# Side-chain substitutions in a minibinder against a YCII-related protein

The binding site on this YCII-related domain-containing protein from Actinomycetes mixes nonpolar side chains with acidic residues and glycine-rich loops. A binder has to cover the nonpolar surface while accommodating charged and backbone groups that would otherwise bond to water. All structures and binding outcomes described here are computational predictions, not measurements.

Target sequence: MKYVLLLFGNLDDARCGEPATDDAEQGPGPEAFIAFDAELDKAGVLAGGFALEDPETGVSVACPPGGGEPVVTSGPLPESREFVGGTIVIDVADIDEALAWAARCPGVHGGRVEIRAIAEF

Starting binder, 88 residues: SNRLLIAFWNWLFFYYPGGPAREFVRELMRIMRENPGLSDSQLREVVLEAIEEFASKIKSAKGKKRLRAREEEIADMLVKILEALRED

This is the structural model for those sequences.
Amino acid sequence: MKYVLLLFGNLDDARCGEPATDDAEQGPGPEAFIAFDAELDKAGVLAGGFALEDPETGVSVACPPGGGEPVVTSGPLPESREFVGGTIVIDVADIDEALAWAARCPGVHGGRVEIRAIAEF
Amino acid sequence: SNRLLIAFWNWLFFYYPGGPAREFVRELMRIMRENPGLSDSQLREVVLEAIEEFASKIKSAKGKKRLRAREEEIADMLVKILEALRED
Repeated sequence: MKYVLLLFGNLDDARCGEPATDDAEQGPGPEAFIAFDAELDKAGVLAGGFALEDPETGVSVACPPGGGEPVVTSGPLPESREFVGGTIVIDVADIDEALAWAARCPGVHGGRVEIRAIAEF
Repeated sequence: SNRLLIAFWNWLFFYYPGGPAREFVRELMRIMRENPGLSDSQLREVVLEAIEEFASKIKSAKGKKRLRAREEEIADMLVKILEALRED
């Protein structure tokens, strides 16, 4: 059964935002993303996904609630602190397995991982 | 397959979204295009300079400190990625 892991970054992450208490903890480095990808592949559950470019290069299109012409907005939406960083698709037995993998994803640190079952007919 | 590059990009834009990271990626692509004959140690030196330039543009003191703490690790990884992109 296929699930998408939606990786949400956060613009308020202390890594890129306000100073936090000084300490030696680094948070995830690029090695953590490589290791996670390799673990999924080794377990035979990796079924797809993609990395996205900088969210500042994104463009949104929506019609206002009251009607009118579509409005185009560059960059992350002003009211949202989350942005889509990328996706990972996994093929596992059930949601409990998907959750176990999602909990190991580096993106849970300073971000959020949302698990969605992929509709199949 | 550029699996290492994809993983690096995921990390980069997940934790350092913004103009400085985009400039850093452009600089890495320029280094690769203009320096096909560099040894691994020469490439590493040029990549370290690019990482320092990127770090200098990070506004967050904590974000800058974390990036500089990893610069050797990042340089080693990028050399491997760039070398893999050079194969036939």

Helix 1 of the binder runs along target P30, F33 and I34, while the following loop and helix 2 approach target E53 to T57. Each mutant is made from, and compared with, the best design so far, called the reference. All substitutions are in the binder.

## Helix 1 and the start of helix 2

The first mutant combines W9V, N10R and E71R. In helix 1, W9 only grazes target E53 and N10 rests on target F33 and A51; E71, in helix 4, has no lasting target contact. Predicted affinity increases greatly, and the mutant becomes the reference. V9 packs against target A51. R10 keeps the asparagine's partners and adds packing on target I88, a salt bridge to D37 and a hydrogen bond to the T87 backbone. R71 remains out of contact. Arginine's long stem and charged tip plausibly suit this mixed surface, although no substitution is isolated.

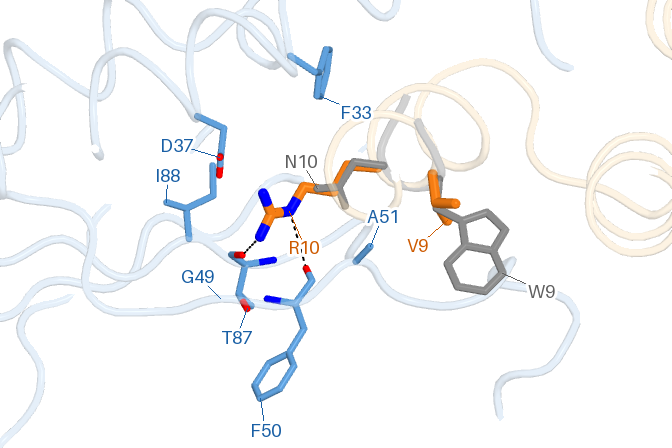
N10R and W9V near target F33, D37, A51, T87 and I88, with old side chains in gray, new ones in orange and target residues in blue. Only one of the repeated predictions is pictured each time, with dashes for its possible hydrogen bonds; some don't hold up in repeat predictions, and the text doesn't count them.

F13V removes a ring that lies against target E53 and D54. The mutant scores level with the reference and is not retained. V13 still touches target E53, suggesting that the large ring adds little here.

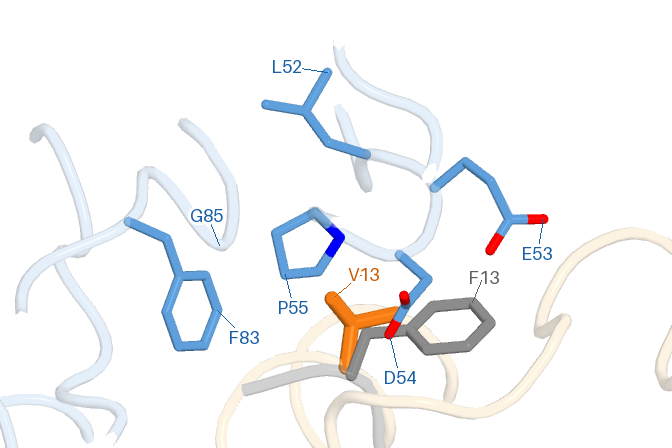
F13V beside target L52, E53, D54 and P55.

A21G alters a helix 2 residue with no persistent target contact. Predicted affinity is essentially unchanged, and A21 stays. Glycine makes no contact either, so the methyl group appears dispensable.

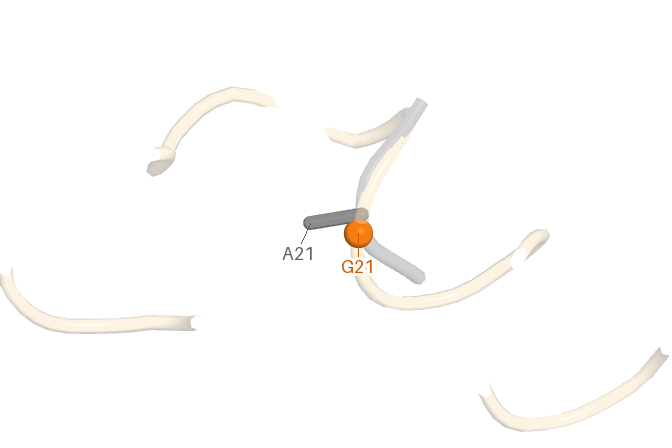
A21G, with no target residue close enough to be drawn.

F13V is next paired with F14L. F13 lies on target E53 and D54, while F14 contacts target L7, F8, G9, F33, G107 and G111. Predicted affinity increases, and both substitutions enter the reference. V13 only skims the surface. L14 retains target L7, F8 and F33, gives up the three glycines and reaches G85. Because F13V alone is neutral, the gain probably comes from leucine, at least alongside V13. A smaller, branched side chain may fit this nonpolar patch better than a flat ring.

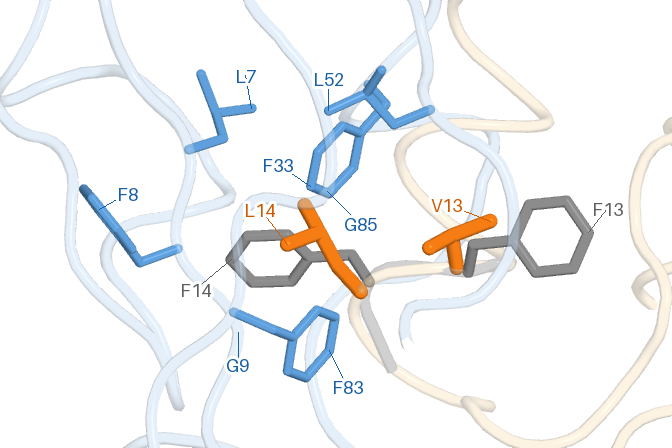
F14L and F13V among target L7, F8, F33, L52 and G85.

## The flanks of the interface

M29R places a charge in helix 2, where methionine does not engage the target. The change is expected neither to help nor to hurt, and is left out. R29 also finds no partner, consistent with a position outside the interface.

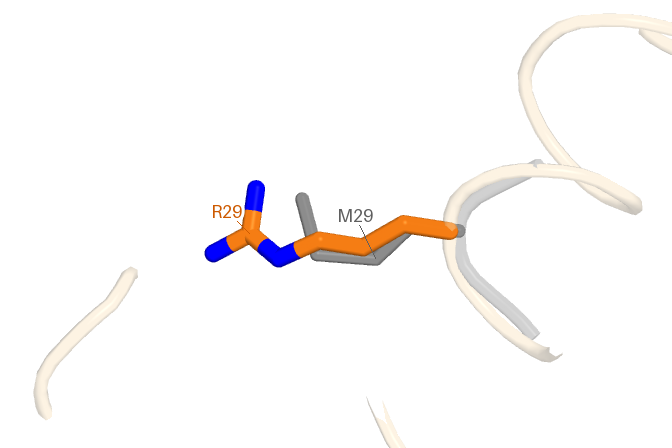
M29R, with no target residue near enough to be shown.

L4I changes the branching of a helix 1 side chain that brushes target I34. This mutant scores below the reference and is discarded. I4 does pack on target I34, but binder R3 loses its packing on target D41, and binder R70 its hydrogen bond to the target G27 backbone. Isoleucine branches close to the main chain and suits helices less well than leucine, so it may disturb the helix or its placement.

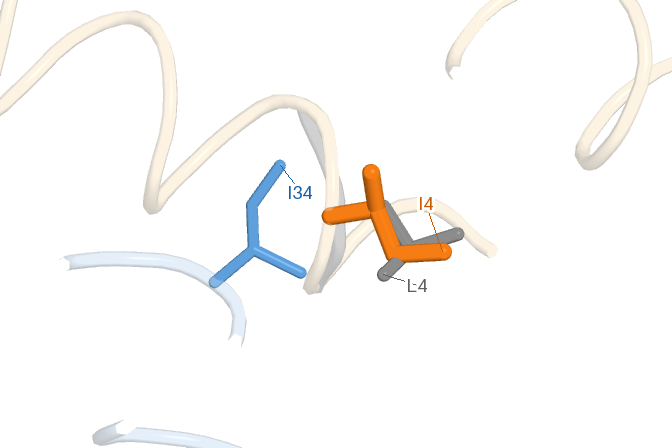
L4I next to target I34.

Another mutant joins L4I to A21Q and R22V. Besides the light contact of L4 with target I34, the reference has backbone hydrogen bonds from A21 and R22 to target E53, which also forms a salt bridge with R22. Predicted affinity is about the same, and the reference stands. I4 again meets target I34, Q21 packs on and hydrogen-bonds to D54, and V22 rests on E53. The helix 2 substitutions may offset the cost of L4I, but their effects cannot be separated.

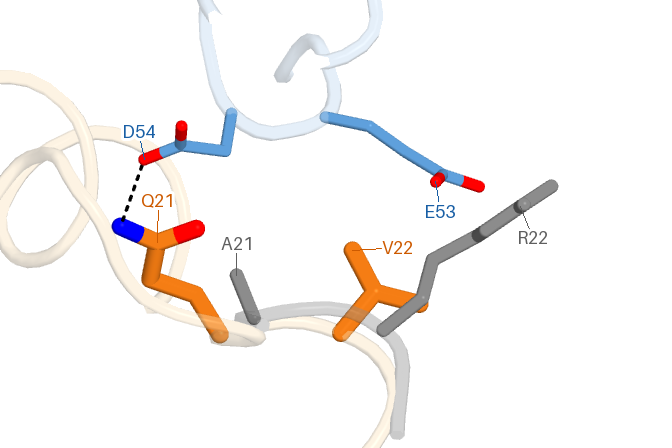
A21Q and R22V beside target E53 and D54.

## Helix 1 and the adjoining loop

R3Y, A7Y and R10D alter one face of helix 1. R3 forms a salt bridge with target D41 and touches L46, and A7 sits against target I34. R10 pairs with target D37, packs on A51 and I88, and bonds to the F50 and T87 backbones. Predicted affinity decreases sharply, and none is kept. The mutant has no reliably modelled binding position, so new contacts cannot be assigned. Removing both arginines, placing an acid near target D37 and crowding position 7 could each contribute.

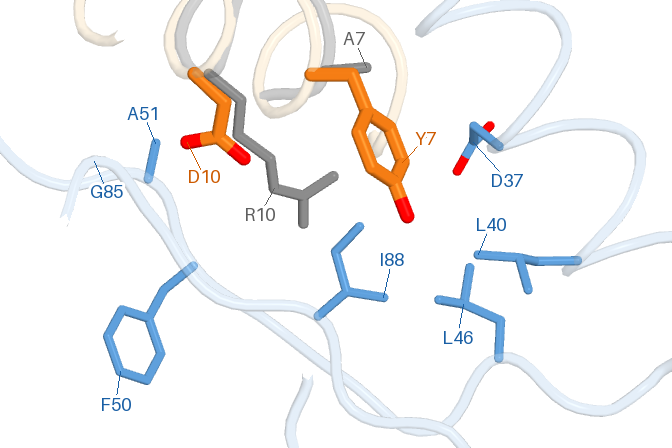
R10D and A7Y with target D37, L46, F50, A51 and I88.

P17E replaces a loop proline nestled against target L11, P55 and F83. The substitution is expected to hurt considerably, and proline stays. E17 loses those contacts and makes only a glancing approach to target D54. The likely cost is nonpolar packing, perhaps compounded by a looser loop and a negative charge near an acidic residue.

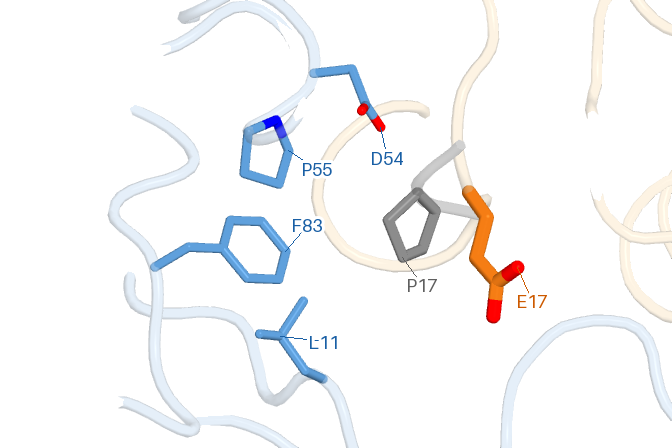
P17E near target L11, D54, P55 and F83.

V13E introduces an acid where valine lightly contacts target L52 through P55, F83 and G85. The mutant scores far below the reference and is dropped. E13 packs on target E53 and D54 and bonds to the D54 backbone, but its charge lies close to that of D54. Binder A21 and R22 also lose their backbone bonds to target E53. Since phenylalanine and valine perform alike here, charge repulsion is a likelier cause than size.

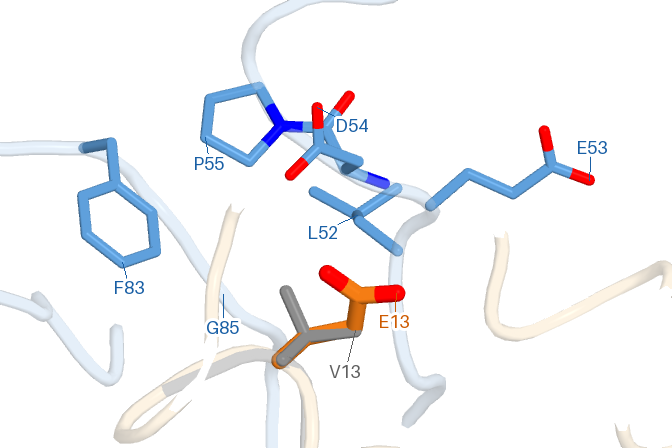
V13E beside target E53, D54, F83 and G85.

I6K, V9Y and E23R are tested together. I6 packs on target F50, V9 on A51, and E23 is at the fringe of target E53. Predicted affinity hardly moves, so the reference is unchanged. K6 contacts target A51, Y9 extends across A51 to E53 and hydrogen-bonds to the latter, and R23 has no stable partner. Meanwhile, binder R10 loses its salt bridge to target D37. Gains and losses may cancel.

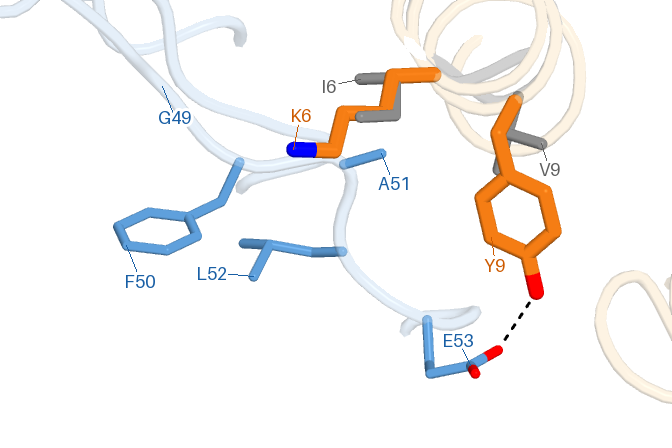
V9Y and I6K along target F50, A51, L52 and E53.

## Helices 2 and 4

G19P sits at the start of helix 2, where glycine makes only marginal contact with target E53 and D54. It scores above the reference and is carried forward. P19 of the binder packs on target E56, and binder R22 gains a salt bridge to target D54 and contact with T57, although backbone hydrogen bonds from binder G18, A21 and R22 disappear. Proline is well tolerated in the first turn of a helix, and its rigidity may hold this segment in a favorable position.

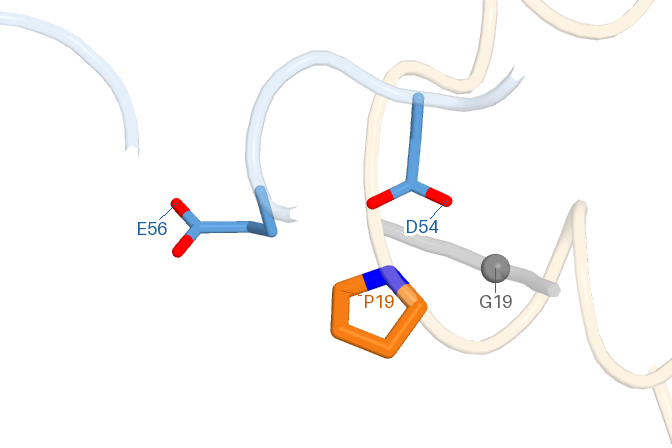
G19P near target D54 and E56.

V25L and A61M enlarge residues in helices 2 and 4, neither of which is in sustained contact with the target. Predicted affinity decreases, and both are discarded. The new side chains also stay clear of the target, while binder P19 loses target E56 and binder R22 its salt bridge to target D54. An indirect shift in the binder's fold is possible, but the contacts do not establish a cause.

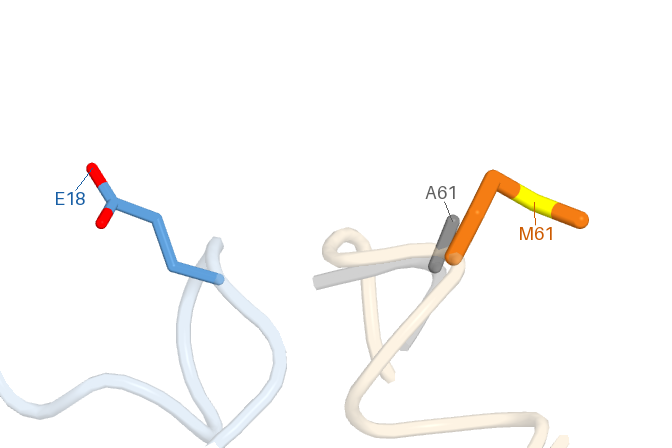
A61M near target E18.

## The middle of helix 1 and the start of helix 4

L14K accompanies K62R and R66K. L14 packs on target L7, F33 and G85, and K62 on target E18 and P19. R66 lies against target R15 and Q26 and bonds to the R15 and E25 backbones. Together the substitutions are expected to hurt badly, and none is retained. K14 leaves the leucine's partners and bonds to the backbones of target F8 and G107. R62 just grazes target C16, and K66 bonds to the target E18 backbone. Putting a charge into a nonpolar patch is a plausible cost, though helix 4 loses contacts too.

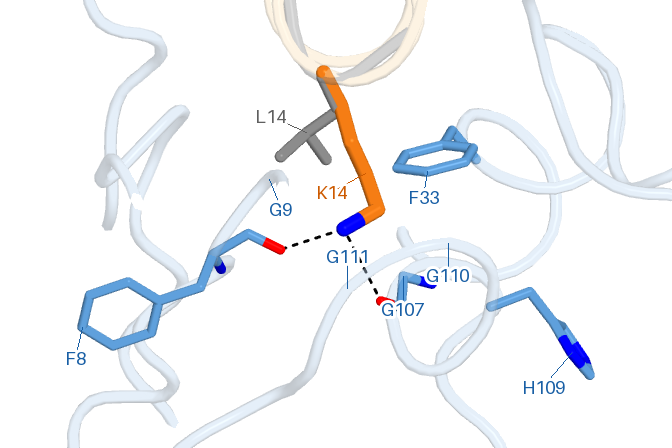
L14K among target F8, G9, F33 and G107.

L4I is then combined with W11F. L4 brushes target I34, while W11 packs on target G29, P30 and F33 and hydrogen-bonds to the P28 backbone. Predicted affinity decreases steeply, leaving the reference in place. I4 contacts target I34 as before. F11 preserves the packing partners but lacks the indole NH, and the hydrogen bond is lost. The drop exceeds that of L4I alone on the earlier reference, which implicates W11F without isolating it.

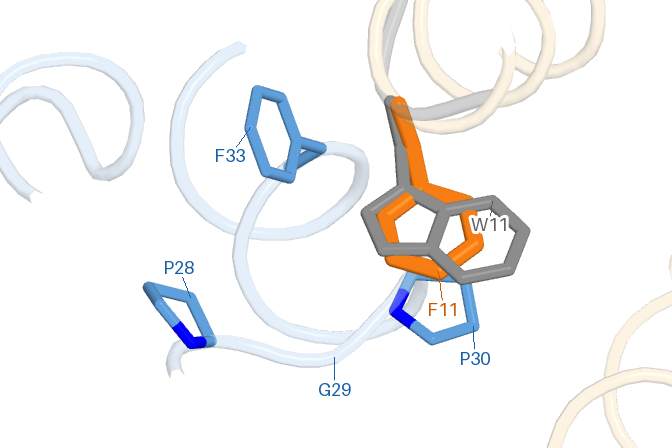
W11F against target P28, G29, P30 and F33.

V13D and K62I replace a valine resting on target E53 and a lysine lying against target E18 and P19. This mutant scores far below the reference and is not adopted. D13 makes only faint contact with target A51, L52, F83 and G85, and I62 packs on target A14 and P19. Binder R10 loses its bonds to target D37 and the F50 backbone. The result echoes V13E and suggests that an acid is unfavorable at position 13, although K62I may share the cost.

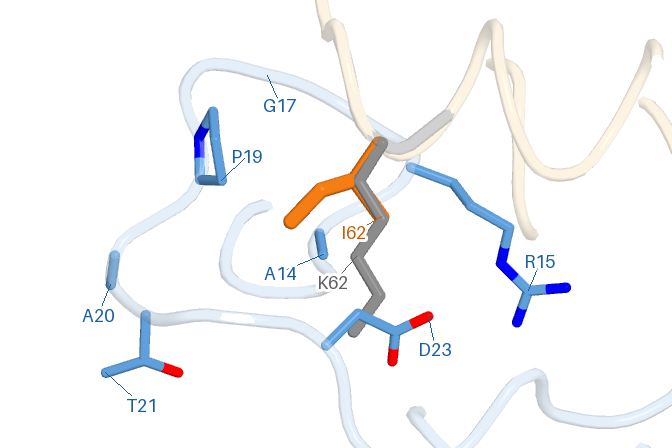
K62I near target A14, R15 and P19.

## What the target wants from a binder

The best design carries W9V, N10R, F13V, F14L, G19P and E71R, and its predicted affinity is far above that of the starting binder.

Final sequence: SNRLLIAFVRWLVLYYPGPPAREFVRELMRIMRENPGLSDSQLREVVLEAIEEFASKIKSAKGKKRLRARREEIADMLVKILEALRED

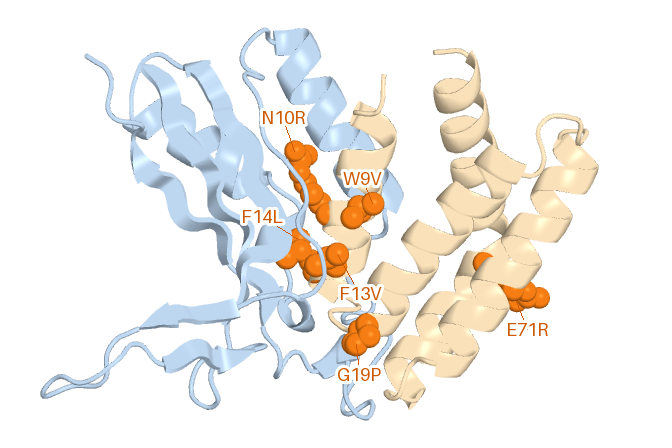
The final complex, with the target in pale blue, the binder in pale orange and side chains that differ from the start as orange spheres.

The predictions favor an interface carried by helix 1 and the following loop. Binder position 14 appears to suit a medium-sized nonpolar side chain, leucine, against target L7 and F33. Position 17 favors proline against target L11, P55 and F83, and a proline at 19 is preferred to glycine at the start of helix 2. R10 and W11 each combine packing with polar bonds, to target D37 and the F50 and T87 backbones for R10 and to the P28 backbone for W11, although both are tested only alongside other substitutions. Binder Y15, which packs on target F33 and bonds to the P106 and H109 backbones, is never varied.

The predictions disfavor acids at binder positions 13 and 17, beside target D54, and isoleucine in place of L4. Evidence from combined substitutions also cautions against an acid at 10, lysine at 14, phenylalanine at 11 and extra bulk at 25 and 61. Positions 21 and 29 tolerate the changes tried, and position 13 accepts either a small or a large nonpolar side chain.